User: The target is the YdhG-like domain-containing protein from Microbacterium sp. SLBN-146.

Target sequence: MPETPAMLPSDLPVEVALDRATGPRRAEAEELLTLYRELTGEEPVVWAGRIIGFGEHEYQYESGWSGRSPLLSFAPGAKHHTIYLAHDFSERWPELTARLGPHRASKVCLYLTRLTAVDRDALRTLLENTLAEARAHAR

Starting minibinder: MNYLTDDELEDLVREIAEEVGVDFDEVIEDVGGLINYGGARSLSDIARALESDDNPDFQAFARALKRRLQ

A model of the two together, with the target as the first chain:
Amino acid sequence: MPETPAMLPSDLPVEVALDRATGPRRAEAEELLTLYRELTGEEPVVWAGRIIGFGEHEYQYESGWSGRSPLLSFAPGAKHHTIYLAHDFSERWPELTARLGPHRASKVCLYLTRLTAVDRDALRTLLENTLAEARAHAR
Amino acid sequence: MNYLTDDELEDLVREIAEEVGVDFDEVIEDVGGLINYGGARSLSDIARALESDDNPDFQAFARALKRRLQ
């Protein structure tokens, strides 16, 4: 059985990923798209059929293998927005997550049901921190 | 070089999510983050990371994934 997942950019139209956001989340996903363009200076690319990524960097595993990932990304969805952030962001920047408003978090994902109650400065700072880290790893 | 394609990964995750009774969209989104930002490089890495998560749905998913890797 293959054991190494590949994450690749594609030429799918951005609308394919945006259409996953329904109702009021569609306009919010477009708002995120605008913010991510502003932060990165990059145009959106669809990764893995659902992730809207901005920019790209290579990374190497301890084994010497290399992979590709976007500098910043998010996944629009019917139930929530999935915001990809630096690994362990909640532990690293607890004051930012405390200010953010209602959310759930994993080690790498921030889940936002809606943007309406979200502290936009806190979100922007988390994204800026993630972007800076991704660029530093890119060499 | 043993790669899973995006489609193969999605099919595997969907099959396990249905078996265990957890939300496929939430799991596949987190798996993507583990690969892109969490340093996961294998299905074993993914299972380990999800098992250590506080979310019991991710833990249940991880145990089922580990069974498939045996």

All structures and effects of sequence changes here are inferred from computer predictions, not measured.

What does N36F do?

Expert: N36F comes out far ahead in the prediction and becomes the running best. In the binder's second helix, Asn36 touches only the target's Ser69. Phe36 keeps the backbone hydrogen bond to that serine and also reaches the target's Met7, Trp47, Ile51 and Pro70. These form a largely nonpolar patch, which a phenyl ring probably fills much better than a small polar amide.

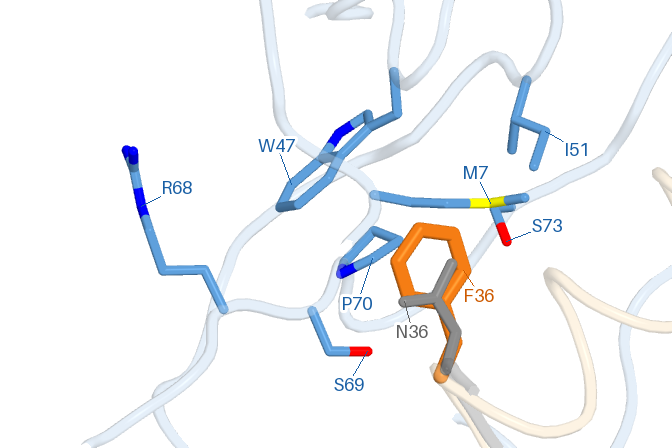
N36F with the target's Met7, Trp47, Ile51, Ser69 and Pro70, showing the old side chain in gray, the new one in orange and target residues in blue. Throughout, dashed lines are the polar contacts of just the one model drawn; only those that persist from model to model count as bonds in the text.

User: What about L43R?

Expert: L43R is predicted to be harmless but no help, so Leu43 stays. From the third helix, this leucine rests on the target's Pro5 and makes a backbone hydrogen bond with its Glu3. Arg43 exchanges both for a salt bridge to Glu3, apparently an even trade.

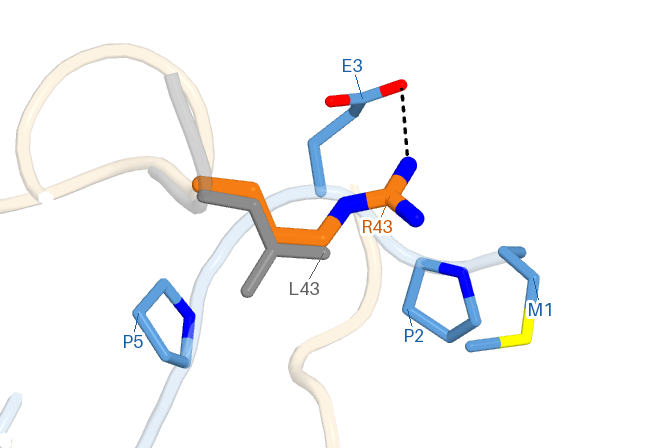
L43R beside the target's Glu3 and Pro5.

User: How does L4R/F36N/L43Y fare?

Expert: The variant is inferior by the score and is dropped. Returning to Asn36 gives up the target's Met7, Trp47 and Ile51, a likely cost given the earlier effect of N36F. In the binder's opening loop, Arg4 touches the target's Glu3 but lacks the leucine's backbone hydrogen bonds to Thr4 and Ala6. Tyr43 lies against the target's Pro2, Glu3 and Pro5, without the backbone bond to Glu3.

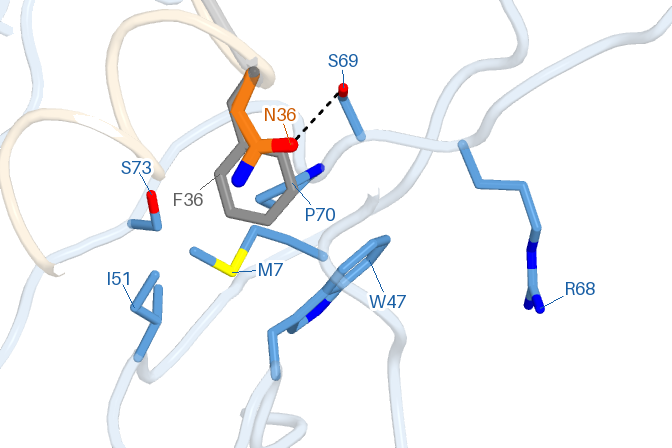
F36N with the target's Met7, Trp47, Ile51, Ser69 and Pro70.

User: And G33E?

Expert: G33E is strongly disfavored by the calculation, so the glycine stays. Gly33, in the second helix, just grazes the target's Tyr84 and Val108. With glutamate there is no reliable pose from which to read contacts. Plausibly the helix sits too close to the target here to admit a long, charged side chain.

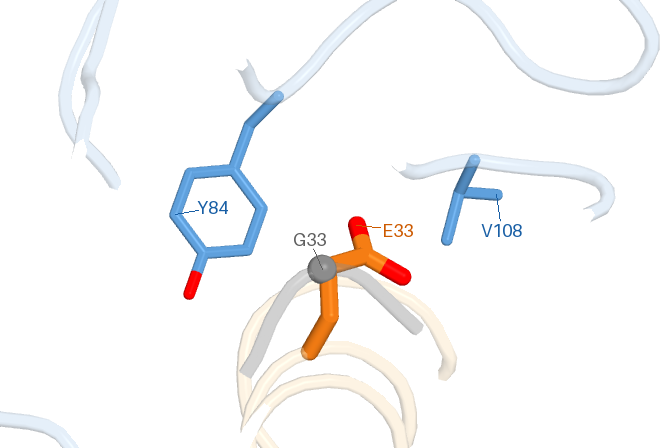
G33E near the target's Tyr84 and Val108.

User: What happens with D6L/E26D/E29Q/S52M?

Expert: This variant comes out behind in the prediction and is set aside. Leu6, in the first helix, cannot make the aspartate's hydrogen bond to the backbone of the target's Leu8. In the second helix, neutral Gln29 still bonds to the target's Thr82 but loses the salt bridge to Arg50, while Asp26 keeps the bridge to Arg104 and exchanges Tyr111 for His80. Met52 finds no lasting contact. The lost polar interactions may matter, though no swap is isolated.

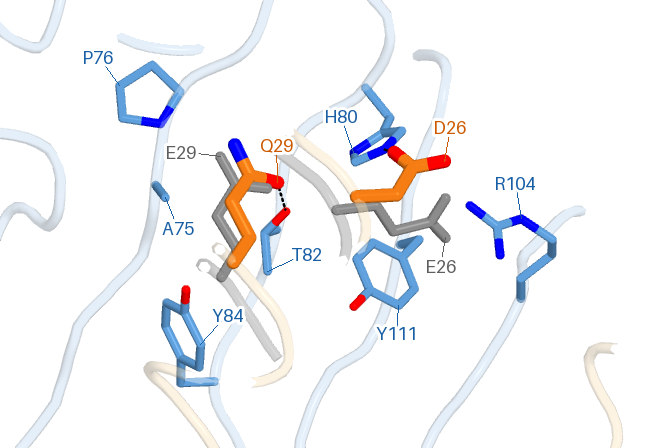
E29Q and E26D with the target's His80, Thr82, Arg104 and Tyr111.

User: What is the effect of E26R/F36Y/R41H/L43Y?

Expert: The set is predicted to be very harmful and is not kept. Arg26 puts a positive charge beside the target's Arg104, where glutamate made a salt bridge, so repulsion is a reasonable suspect. Tyr36 keeps the ring's contacts and adds a hydrogen bond to the backbone of the target's Met7. His41, in a loop, stays against the target's Tyr59 and Tyr61, and Tyr43 reaches its Met1 and Pro2. Those new contacts do not rescue the combination.

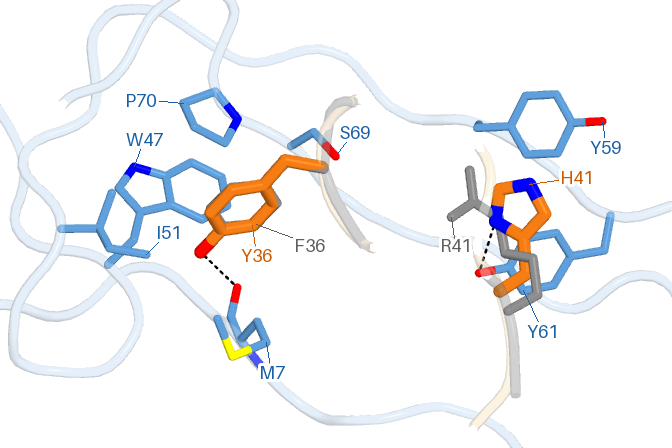
F36Y and R41H with the target's Met7, Trp47, Ile51, Tyr59 and Tyr61.

User: How about D6P/F36L/Y37F?

Expert: The calculation disfavors it, leaving the running best unchanged. Phe37, in the second helix, still lies on the target's Tyr84, but without a hydroxyl it loses the hydrogen bonds to Ser73 and the Pro70 backbone. The smaller Leu36 no longer reaches the target's Ile51, and Pro6 gives up the bond to its Leu8. Any of these could contribute.

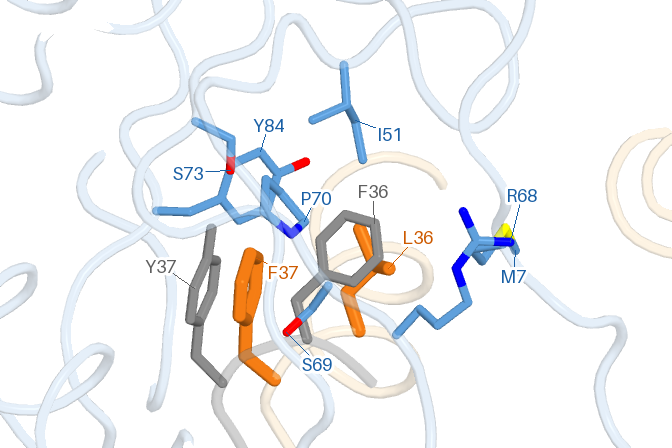
F36L and Y37F with the target's Ile51, Pro70, Ser73 and Tyr84.

User: What does Y3K/L4M/I28Y/S44R do?

Expert: This variant is superior by the score and becomes the running best, with all four swaps carried forward. Flexible, nonpolar Met4 adds contact with the target's Pro5 and keeps the backbone bond to Thr4, though not the one to Ala6. Lys3 stays on the target's Trp65 but leaves Thr4. Tyr28 touches the target's Met7 and Arg50, as the isoleucine did, and Arg44 has no stable partner. The binder's Glu29 also gains a salt bridge to the target's Arg20. These modest changes do not single out a cause.

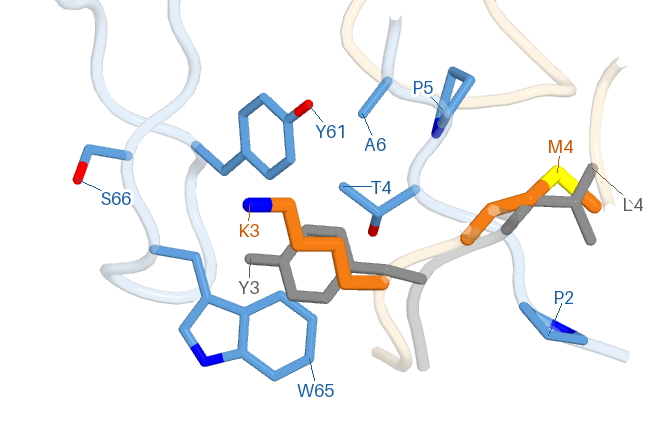
Y3K and L4M with the target's Pro2, Thr4, Pro5 and Trp65.

User: And D6H alone?

Expert: D6H is predicted to be harmful, so Asp6 remains. Histidine still touches the target's Met7 and picks up Ala48 and a backbone bond to Ala6, but it loses the packing and hydrogen bond with Leu8. A short carboxylate seems well suited to accepting that bond, which the leucine and proline tried here also lack.

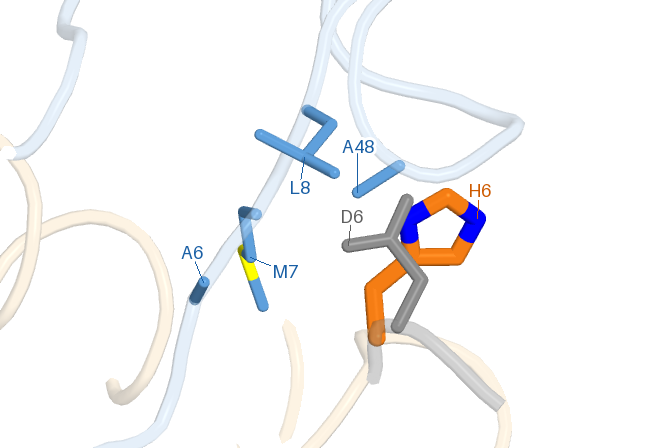
D6H with the target's Ala6, Met7, Leu8 and Ala48.

User: How does F24K/G38Y/F58M compare?

Expert: It comes out level in the prediction and is not adopted. Gly38, in a loop, hardly meets the target, whereas Tyr38 lies against its His87, Lys107 and Val108. Lys24 loses a faint contact with the target's Arg50, and Met58 only brushes its Tyr111. The added ring finds room, yet the set gains nothing overall.

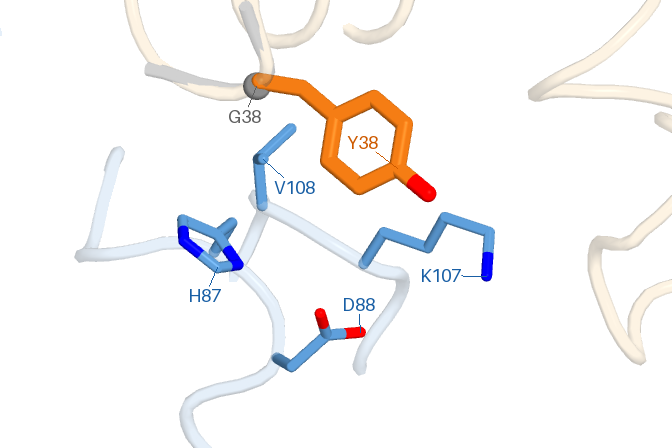
G38Y with the target's His87, Lys107 and Val108.

User: What about I35L?

Expert: I35L is neutral by the score, so the running best stands. Ile35, in the second helix, rests on the target's Pro5, and leucine keeps that contact while adding Ala6. The two side chains share size and nonpolar character, which may be why either serves.

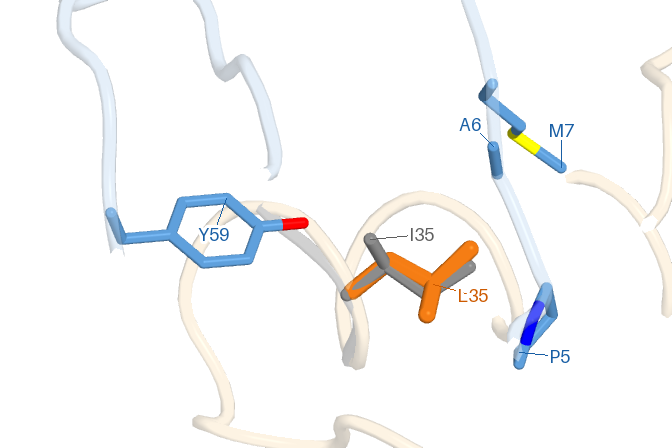
I35L beside the target's Pro5 and Ala6.

User: What comes of D6F/E10R/L12I/D30P?

Expert: The variant falls far behind in the prediction and is discarded. Pro30 loses the aspartate's hydrogen bonds to the target's Ser106 and Tyr111, and a proline may also distort the second helix. Phe6 keeps the target's Met7 but loses Leu8, while Arg10 and Ile12, in the first helix, make no lasting contact. The binder shifts position and its opening loop loses contacts, so the damage cannot be assigned to one swap.

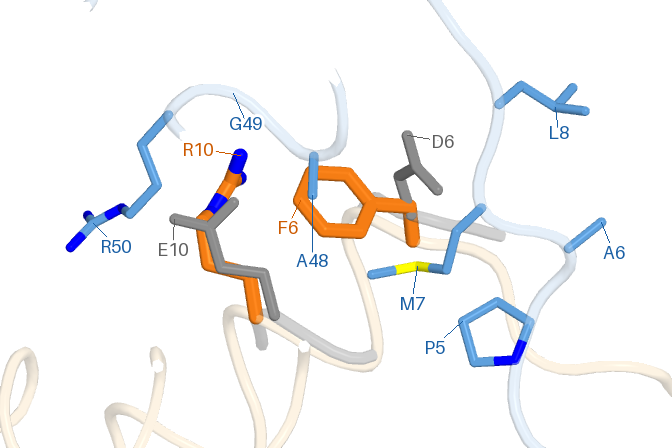
D6F and E10R near the target's Met7, Leu8 and Arg50.

User: And F24I?

Expert: The calculation is indifferent to F24I, and Phe24 stays. This second-helix residue only skims the target's Arg50, and isoleucine makes no consistent contact. Together with the earlier lysine, that suggests the position contributes little to the interface.

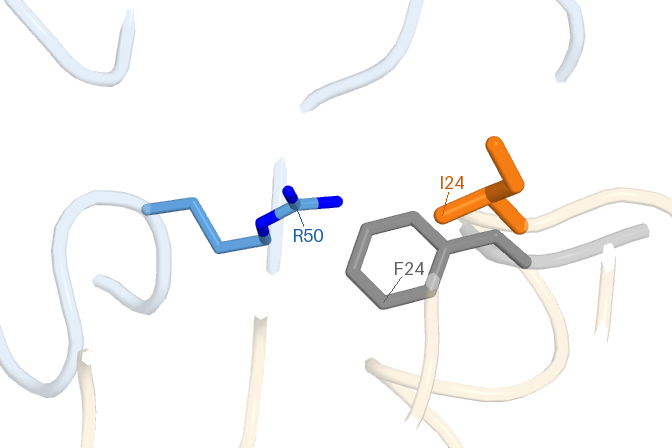
F24I near the target's Arg50.

User: What does M1R/E26Q/V31A do?

Expert: It is predicted to be harmless, with no gain, and is not carried forward. At the binder's tip, Arg1 turns simple contact with the target's Glu3 into a salt bridge. Gln26 stays on the target's Tyr111 but loses the bridge to Arg104, and Ala31 grazes its Met7 as the valine did. Either the new bridge offsets the lost one or neither matters much.

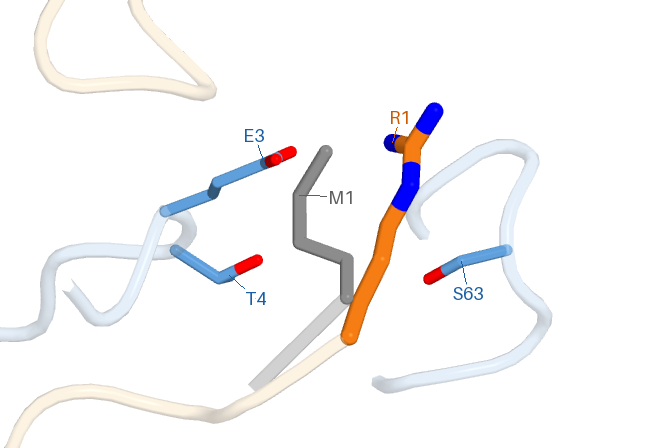
M1R beside the target's Glu3.

User: How does L34Y/I35L/F58K fare?

Expert: The calculation favors this variant, and it becomes the running best with all three swaps. In the second helix, Tyr34 extends the leucine's contact with the target's Val108 to Lys107, and Leu35 touches its Pro5 and Met7. In the fourth helix, Lys58 hydrogen-bonds to the target's Tyr111, which phenylalanine only brushed. Since I35L alone made no difference, the gain probably involves the larger ring at 34, the polar group at 58 or their combination with Leu35.

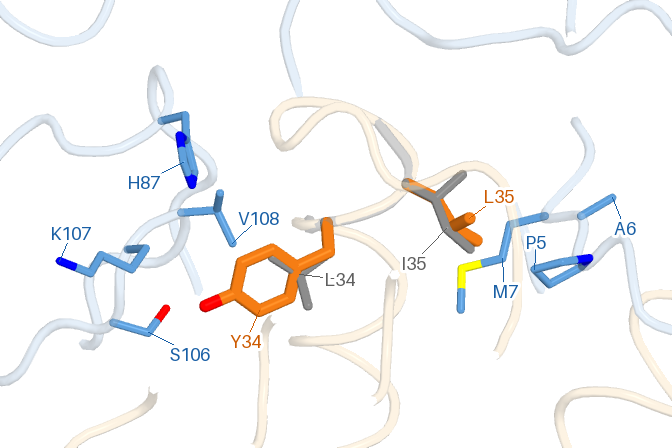
I35L and L34Y with the target's Pro5, Met7, Lys107 and Val108.

User: What about E29R?

Expert: E29R ties with the running best by the score, so Glu29 is retained. Arginine loses the salt bridge to the target's Arg50 but keeps the bonds to Thr82 and Tyr84, and adds hydrogen bonds to His80 and the Ala75 backbone. The binder's Glu10 meanwhile pairs with the target's Arg50. These replacements may explain why a charge reversal is tolerated.

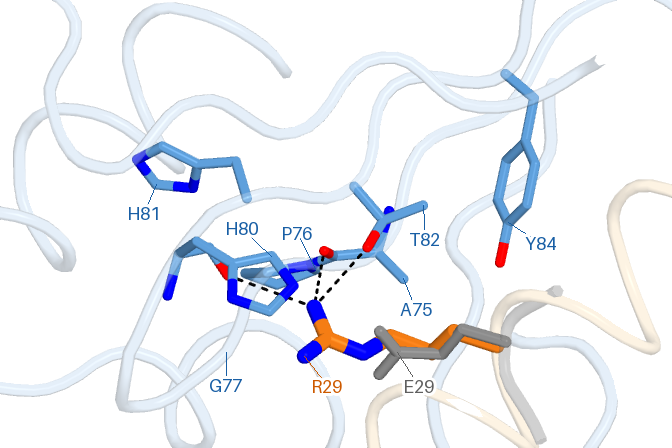
E29R with the target's Ala75, His80, Thr82 and Tyr84.

User: What happens with D25W/R41M/I46V?

Expert: The set is far inferior by the score and is dropped. Asp25, in the second helix, forms salt bridges with the target's Arg20 and Arg50, whereas tryptophan merely leans on Arg50. Met41 keeps the target's Tyr61 but loses Tyr59, and the shorter Val46, in the third helix, no longer reaches its Pro5. Removing the acid between two arginines is a plausible cause, but the other losses may share the blame.

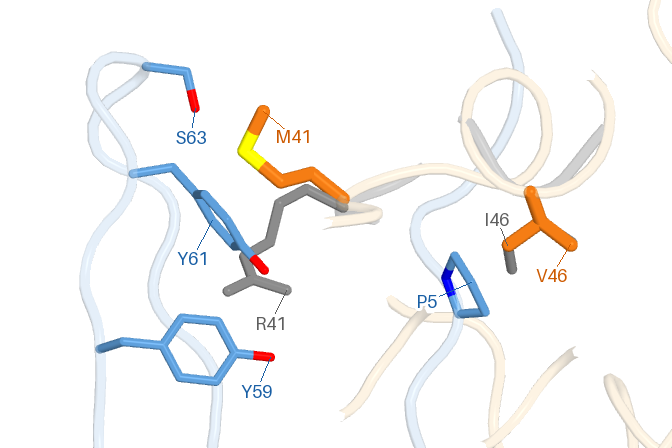
R41M and I46V with the target's Pro5, Tyr59 and Tyr61.

User: And M4V/V31F/I46Y?

Expert: This variant comes out behind in the prediction and is not kept. Met4 lies along the target's Pro2, Thr4 and Pro5, while the short, branched valine scarcely touches Thr4 and loses the backbone bond to it. Tyr46 loses the target's Pro5, and Phe31 touches its Met7 just as valine does. A looser hold on the target's N-terminal loop is a likely explanation.

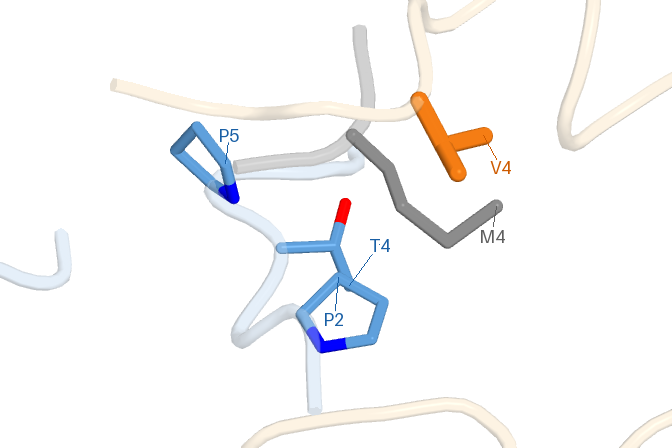
M4V with the target's Pro2, Thr4 and Pro5.

User: Which design is best overall, and what does this target want from a binder?

Expert: The best design carries Y3K/L4M/I28Y/L34Y/I35L/N36F/S44R/F58K. It comes out far ahead of the start in the prediction, with a confidently modelled interface.

Its sequence is: MNKMTDDELEDLVREIAEEVGVDFDEVYEDVGGYLFYGGARSLRDIARALESDDNPDKQAFARALKRRLQ

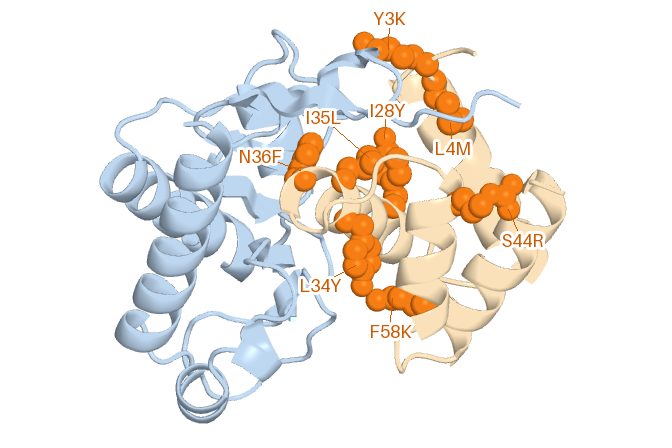
The whole final complex, with the target in pale blue, the binder in pale orange and side chains that differ from the start as orange spheres.

The predictions most clearly favor phenylalanine at binder position 36, against the target's Met7, Trp47, Ile51 and Pro70. Single swaps also support glycine at 33 and aspartate at 6, which bonds to the backbone of the target's Leu8.

Evidence from combined swaps is less certain. It favors an acid at binder position 25 for the target's Arg20 and Arg50, Asp30 and Lys58 for its Tyr111, Tyr37 for its Ser73 and Tyr84, and Arg41 for its Tyr59 and Tyr61. It also supports Tyr34 against the target's Lys107 and Val108, and nonpolar Met4 and Ile46 along its N-terminal loop. Binder positions 24, 29, 35 and 43 each tolerate a substitution.

The predictions argue against glutamate at binder position 33 and histidine at 6. More tentatively, they disfavor arginine at 26 facing the target's Arg104, proline at 30, and side chains at 4 or 46 too short to reach the target's Pro5.